# Shaping a nanobody against a ribonuclease P protein

An arginine stood in a loop of the target, the ribonuclease P protein component from a Peptococcaceae bacterium, offering both a positive charge and a long side chain to lean against. The site around it spanned strands, helices and further loops. All structures and outcomes here came from computational prediction, and no binding was measured experimentally.

Target sequence: MGCFNILKKRRDFRKTYAGGKVVADGHLVIYYKANNLGISRFGFSVSKKVGCAVKRNKVRRILKEICRKNQEKFLNGRDYVIVSRPGIVGKSYQKVSEILLSNLRRLG

Starting nanobody: QVQLVESGGGSVQAGGSLRLSCAASGVTGSILDMGWFRQAPGKQREFVAAINFDIDFTYYADSVKGRFTITRDNAKNTMYLQMDSLKPEDTAVYYCNALILSRSGRVGNYWGQGTQVTVSS

This is the structural model for those sequences.
Amino acid sequence: MGCFNILKKRRDFRKTYAGGKVVADGHLVIYYKANNLGISRFGFSVSKKVGCAVKRNKVRRILKEICRKNQEKFLNGRDYVIVSRPGIVGKSYQKVSEILLSNLRRLG
Amino acid sequence: QVQLVESGGGSVQAGGSLRLSCAASGVTGSILDMGWFRQAPGKQREFVAAINFDIDFTYYADSVKGRFTITRDNAKNTMYLQMDSLKPEDTAVYYCNALILSRSGRVGNYWGQGTQVTVSS
């Protein structure tokens, strides 16, 4: 059980969006970029089309927990920003986990 | 076929304003991001501003923050760059860029032809 590092600064989100790689489907977009920190950091954003702030915060918490429990499946030394798309609405934790982990197979 | 068409470039005196537009056509999937890059003679292409379409999140290079504003037209696949307080250092060819998720699930990276912005003293 290792440390789970959150991407907090708006400038780091910007750098990940602007200069990184992308995998996506109808549910999620994963932006990621190498960093020089020797650790991976995770940022989360949720589309306004998912719903109200309560629903968006719930989705954010689910994604955060999935990433925390599955850190070994991510490439190390990367900043990740995970953006939820409207297709995520109404899905269980298990289904969201399957979707997210499926996208990780396309990381390069 | 996806095409990005820029408009609104031109010449202006320092302190002036210009508004660039970029229209995307031929899009059969989802636009993830649209943005602007620029390239001055003898320099590498650099990021200027972008908008993430899923979260309506705008972000800017430090050199233009507070002077440039990016917006989009929700009814069209069009974005705008309002450029205020222009400086000679802003002189460049400005390129529209889009990241588009196709219906087949691939993310494509598309570029416009560019529009010249010239700011004179």

Residues are numbered sequentially along each chain, not by an antibody scheme. Each trial altered the best design so far, called the incumbent, and was compared with it.

## 1. Position 105

With asparagine in place of Gly105, in CDR3, the nanobody outperformed the starting design by a wide margin in silico. Glycine had only grazed the target's Ala24 and Arg106, whereas asparagine rested against target Asp25 and made a backbone hydrogen bond with Arg106. A small polar side chain probably suited these charged neighbours and may have steadied the loop. The change was carried forward.

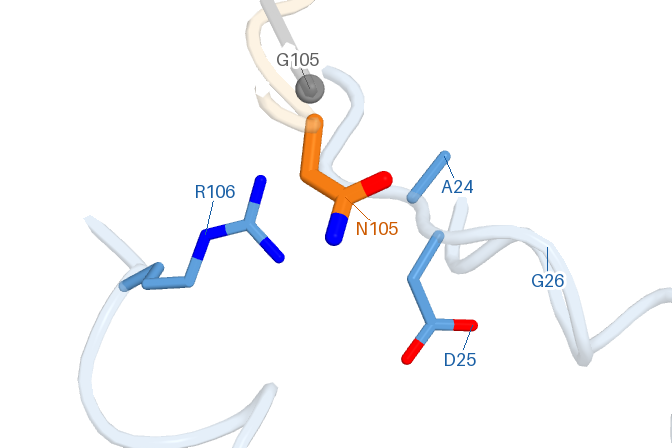
Asparagine (orange) in place of Gly105 (gray), with target Ala24, Asp25, Gly26 and Arg106 (blue). These views use one predicted model apiece and draw its polar contacts as dashes; only those that persist from model to model count as bonds in the text.

## 2. Positions 59 and 101

Histidine in place of Tyr59, together with phenylalanine in place of Leu101, underperformed badly in silico. In CDR2, the tyrosine had covered the target's helical Arg14, Tyr17 and Ala18; in CDR3, the leucine had lain against target Ala24 and Asp25. No reliable pose emerged, and either change could have been responsible.

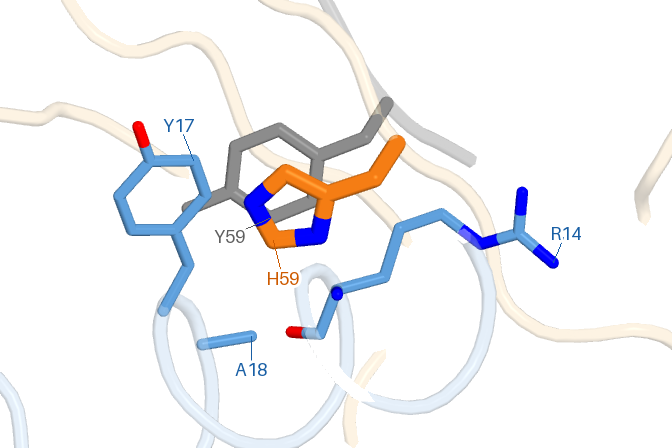
Histidine in place of Tyr59, with target Arg14, Tyr17 and Ala18.

## 3. Positions 33 and 54

Tyrosine in place of both Asp33 (CDR1) and Asp54 (CDR2) greatly underperformed the incumbent. Position 33 traded its hydrogen bond to target Tyr31 for contact with Tyr17 and Ala18, and binder Asn52 also lost its bond to Tyr31. Position 54 still hydrogen-bonded with target Ser47 and Arg85 and reached Pro86, but its salt bridge to Arg85 was gone. New contacts, including a salt bridge from binder Asp56 to target Lys48, apparently could not compensate.

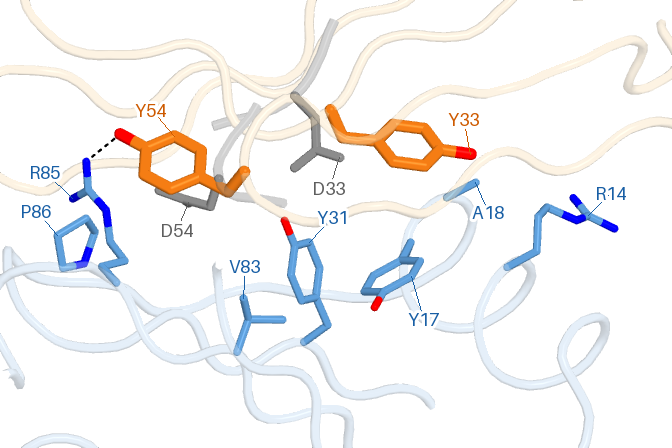
Tyrosines in place of Asp33 and Asp54, with target residues including Tyr17, Ala18, Tyr31 and Arg85.

## 4. Position 32

Tyrosine in place of Leu32, in CDR1, underperformed severely in silico. Leucine had made a hydrophobic contact with Val29 on a target strand. The variant could not be placed with confidence, perhaps because the rigid ring fitted poorly there.

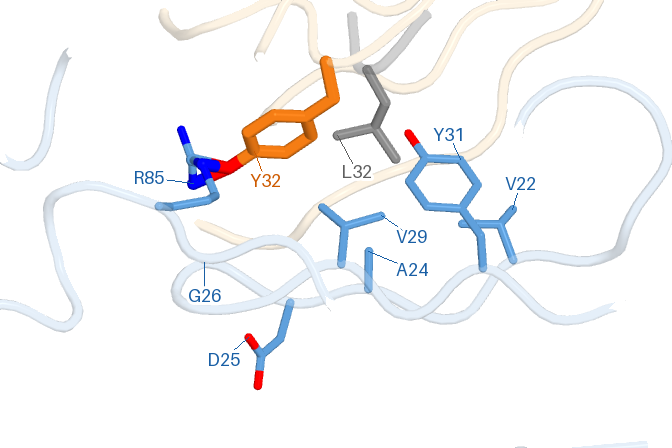
Tyrosine in place of Leu32, with target residues including Ala24, Val29 and Tyr31.

## 5. Position 32

Phenylalanine in place of Leu32 also greatly underperformed. Again no dependable pose replaced the one that held leucine against target Val29. Since phenylalanine lacks tyrosine's hydroxyl, the ring's size or shape was the likelier problem.

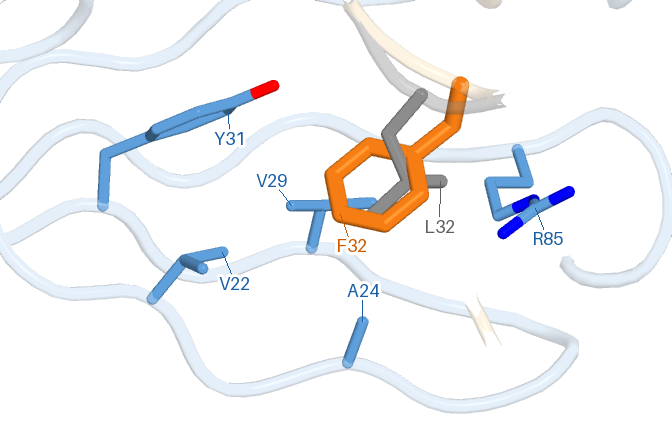
Phenylalanine in place of Leu32, with target residues including Val22, Val29 and Tyr31.

## 6. Position 30

With isoleucine in place of Ser30, in CDR1, the design underperformed by a large margin. Serine had hydrogen-bonded to target Arg85, which a hydrocarbon side chain cannot do. That loss was a plausible cause, although the variant's pose was too uncertain to confirm it.

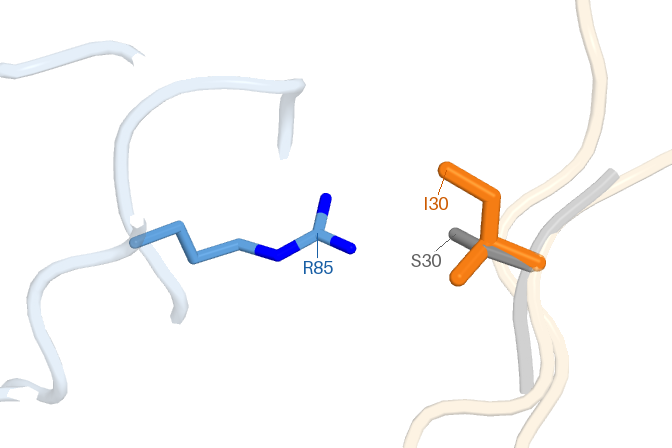
Isoleucine in place of Ser30, laid onto the earlier design's pose, with target Arg85.

## 7. Position 52

Serine in place of Asn52, in CDR2, heavily underperformed in silico. Asparagine had hydrogen-bonded to target Tyr31. Serine is polar too, but may have been too short to reach; no trustworthy pose was available to check.

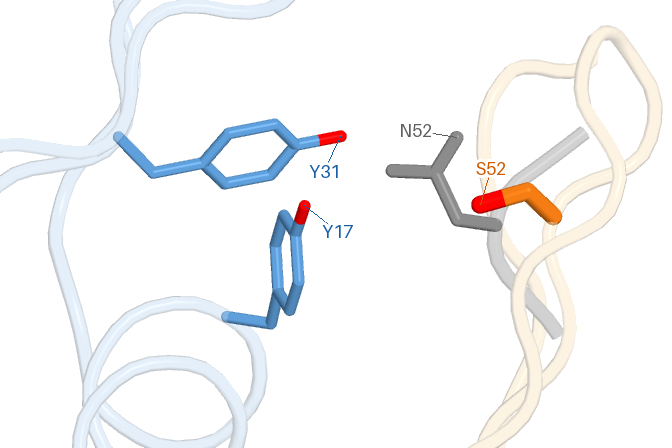
Serine in place of Asn52, laid onto the earlier design's pose, with target Tyr17 and Tyr31.

## 8. Positions 30 and 55

Aspartate in place of Ser30, along with valine in place of Ile55, outperformed the incumbent in silico. At position 30, the hydrogen bond to target Arg85 became a salt bridge, while the smaller valine in CDR2 stayed against target Ser45. Binder Asp54 gained contact with target Val83, and binder Thr58 and Tyr60 formed backbone hydrogen bonds with target Arg10 and Arg14, respectively. Charge pairing was an attractive explanation, but neither change was tested alone. Both were kept.

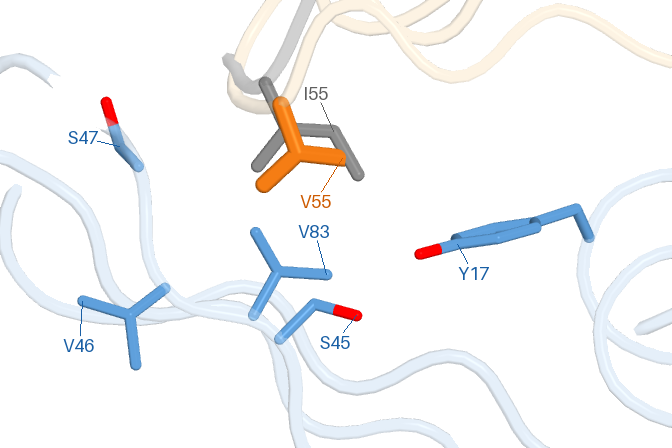
Valine in place of Ile55, with target residues including Ser45, Val46 and Ser47.

## 9. Position 30

Glutamate in place of Asp30 underperformed in silico. The salt bridge to target Arg85 survived, but binder Asp54 left target Val83, and binder Thr58 lost its bond to target Arg10. The longer side chain may have preserved the charge pair only by shifting the nanobody.

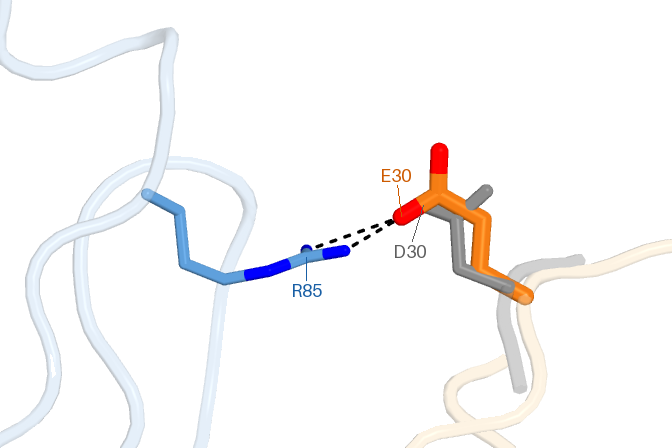
Glutamate in place of Asp30, with target Arg85.

## 10. Position 105

The design with leucine in place of Asn105 underperformed sharply. Leucine kept both the contact with target Asp25 and the backbone bond with Arg106, and binder Asp30 even added close contact with target Arg85. The contacts did not explain the drop; possibly a nonpolar side chain sat poorly among charges.

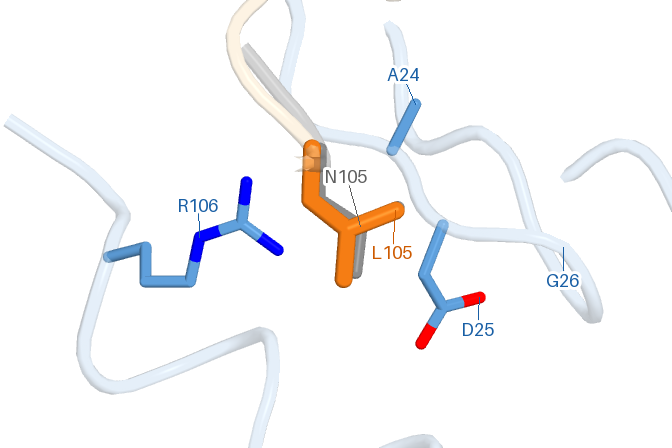
Leucine in place of Asn105, with target Ala24, Asp25, Gly26 and Arg106.

## 11. Position 107

Lysine in place of Val107, in CDR3, greatly underperformed in silico. Like valine, it touched target Val22, which binder Leu99 now also met. However, the backbone bonds from binder Tyr60 to target Arg14 and from binder Asn105 to target Arg106 disappeared. A long, charged side chain seemed a poor substitute at this hydrophobic spot.

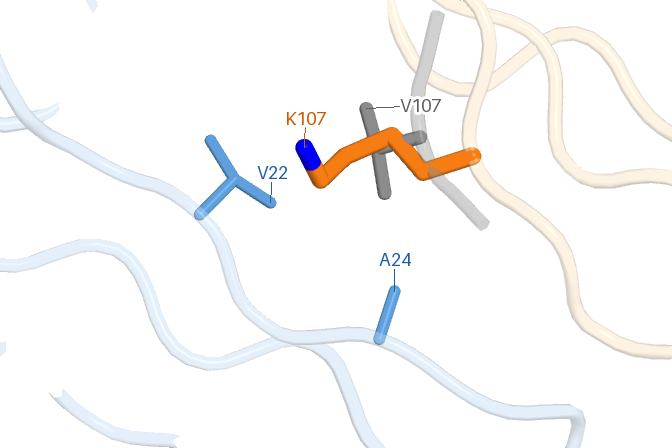
Lysine in place of Val107, with target Val22 and Ala24.

## 12. Position 105

Methionine in place of Asn105 underperformed the incumbent by a wide margin. Its contacts with target Asp25 and Arg106 matched asparagine's. Elsewhere, binder Val55 reached target Ser47, and binder Tyr60 lost its bond to target Arg14. Taken with glycine and leucine, this suggested that the position favored a compact polar side chain, for reasons the contacts alone did not reveal.

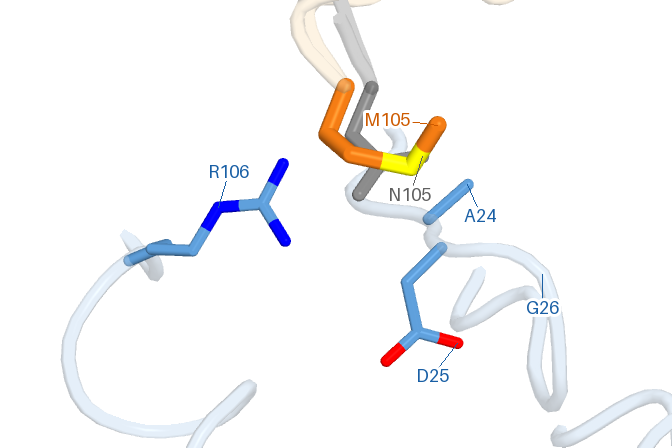
Methionine in place of Asn105, with target Ala24, Asp25, Gly26 and Arg106.

## 13. Positions 30 and 101

Asparagine in place of Asp30, combined with phenylalanine in place of Leu101, underperformed severely. The first removed a charge that had paired with target Arg85, and the second enlarged the residue beside target Ala24 and Asp25. As in trial 2, a design bearing Phe101 had no convincing pose, which cast suspicion on the ring without isolating it.

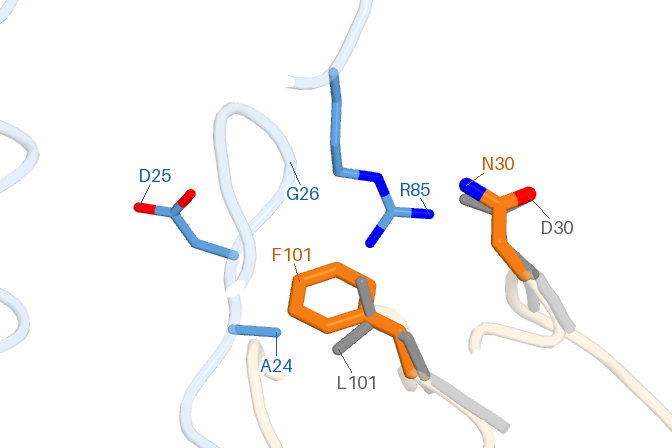
Asparagine in place of Asp30 and phenylalanine in place of Leu101, with target Ala24, Asp25, Gly26 and Arg85.

## 14. Position 99

With arginine in place of Leu99, in CDR3, the design outperformed the incumbent in silico. Leucine had just brushed target Val22. Arginine lay along target Val22 and Tyr31 and hydrogen-bonded to the backbone of Tyr17 and Gly20, although binder Asp33 gave up its close packing with Tyr31. Its reach probably mattered, bringing hydrogen-bond donors to main-chain oxygens that leucine could not serve. The change was carried forward.

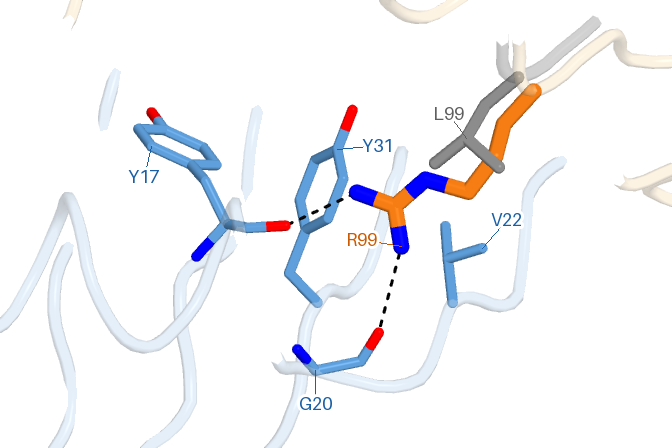
Arginine in place of Leu99, with target Tyr17, Gly20, Val22 and Tyr31.

## 15. Position 32

Tyrosine in place of Leu32, now on the updated incumbent, again greatly underperformed. This time it had a pose, touching target Ala24 as well as Val29. Binder Leu101, however, lost target Ala24 and Asp25, and binder Val55 lost target Ser45. The ring appeared to win its contact by displacing a neighbour, consistent with the earlier aromatic variants.

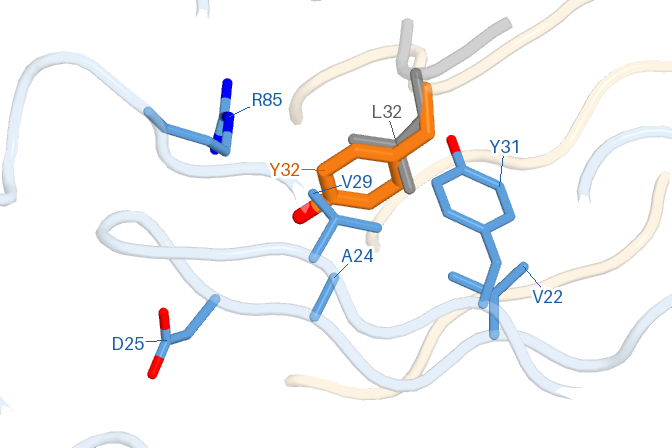
Tyrosine in place of Leu32, with target residues including Ala24, Asp25 and Val29.

## 16. Position 59

Isoleucine in place of Tyr59 underperformed in silico. It still met the target's Arg14 and Tyr17 but no longer Ala18, while binder Asn52 gained contact with Tyr17. The broad tyrosine ring probably covered this helix better than a short branched chain could.

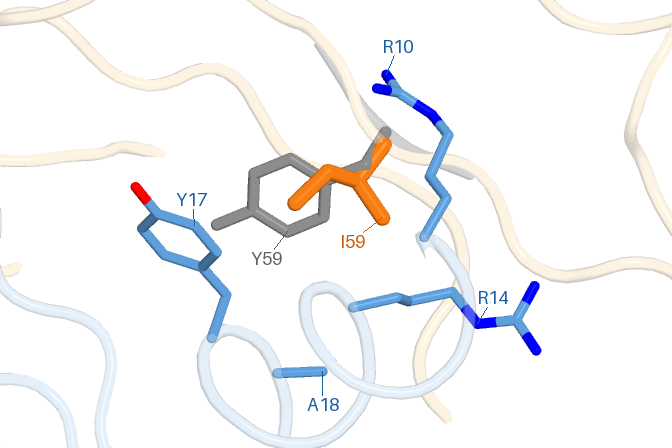
Isoleucine in place of Tyr59, with target Arg10, Arg14, Tyr17 and Ala18.

## 17. Position 54

Serine in place of Asp54 underperformed the incumbent. The backbone bond with target Ser47 remained, but both the salt bridge and the packing with Arg85 vanished. Binder Phe47 also slipped from target Arg14, and binder Val55 from target Ser45. As with tyrosine here, the missing negative charge was a likely cost.

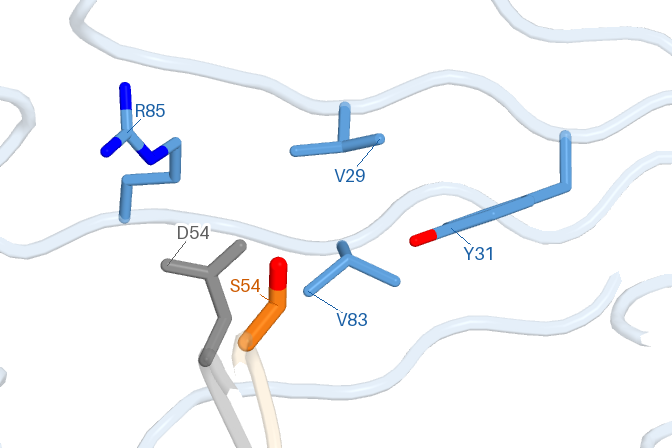
Serine in place of Asp54, with target Val29, Tyr31, Val83 and Arg85.

## 18. Positions 55 and 99

Threonine in place of Val55, with leucine in place of Arg99, underperformed by a large margin in silico. Valine had sat against target Ser45 and Ser47, whereas threonine only skimmed that area. Leucine gave up arginine's bonds to the target backbone and its snug fit against Val22 and Tyr31. Binder Asp33 regained packing with target Tyr31, and binder Phe57 met target Phe13. Trial 14 suggested that losing arginine contributed, but threonine's share was unknown.

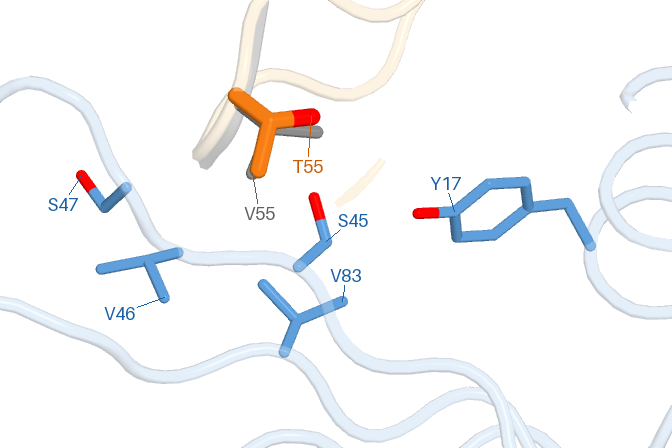
Threonine in place of Val55, with target residues including Ser45, Val46 and Ser47.

## The resulting design

The best design was the incumbent from trial 14, carrying Asp30, Val55, Arg99 and Asn105. It far outperformed the starting nanobody in silico, and its interface was predicted with confidence.

Final nanobody: QVQLVESGGGSVQAGGSLRLSCAASGVTGDILDMGWFRQAPGKQREFVAAINFDVDFTYYADSVKGRFTITRDNAKNTMYLQMDSLKPEDTAVYYCNARILSRSNRVGNYWGQGTQVTVSS

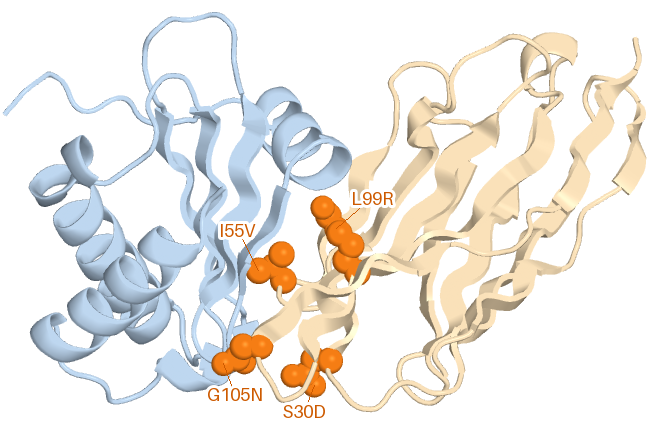
The final complex, with the target pale blue, the binder pale orange and side chains that differ from the start as orange spheres.

## What this target wants from a binder

The predictions favored negative charge around target Arg85, supplied by aspartates at binder positions 30 and 54. At target Tyr31, they favored keeping the hydrogen bonds from binder Asp33 and Asn52. Along the target helix bearing Arg14, Tyr17 and Ala18, binder Tyr59 provided broad cover, supported in the final model by Phe47, Phe57, a backbone bond from Tyr60 and a salt bridge from Asp62.

Modest aliphatic side chains suited the binder's remaining packing positions: Leu32 against target Val29, Val55 against Ser45 and Ser47, Leu101 against Ala24 and Asp25, and Val107 against Val22. In CDR3, the predictions also favored a long hydrogen-bond donor, Arg99, reaching the target backbone, and a compact polar residue, Asn105, beside target Asp25 and Arg106.

They disfavored aromatic rings at binder position 32 and possibly 101, isoleucine or the longer glutamate at 30, serine at 52 or 54, isoleucine at 59, hydrophobic replacements at 105 and lysine at 107. A new contact was little help when established ones were lost to make room for it.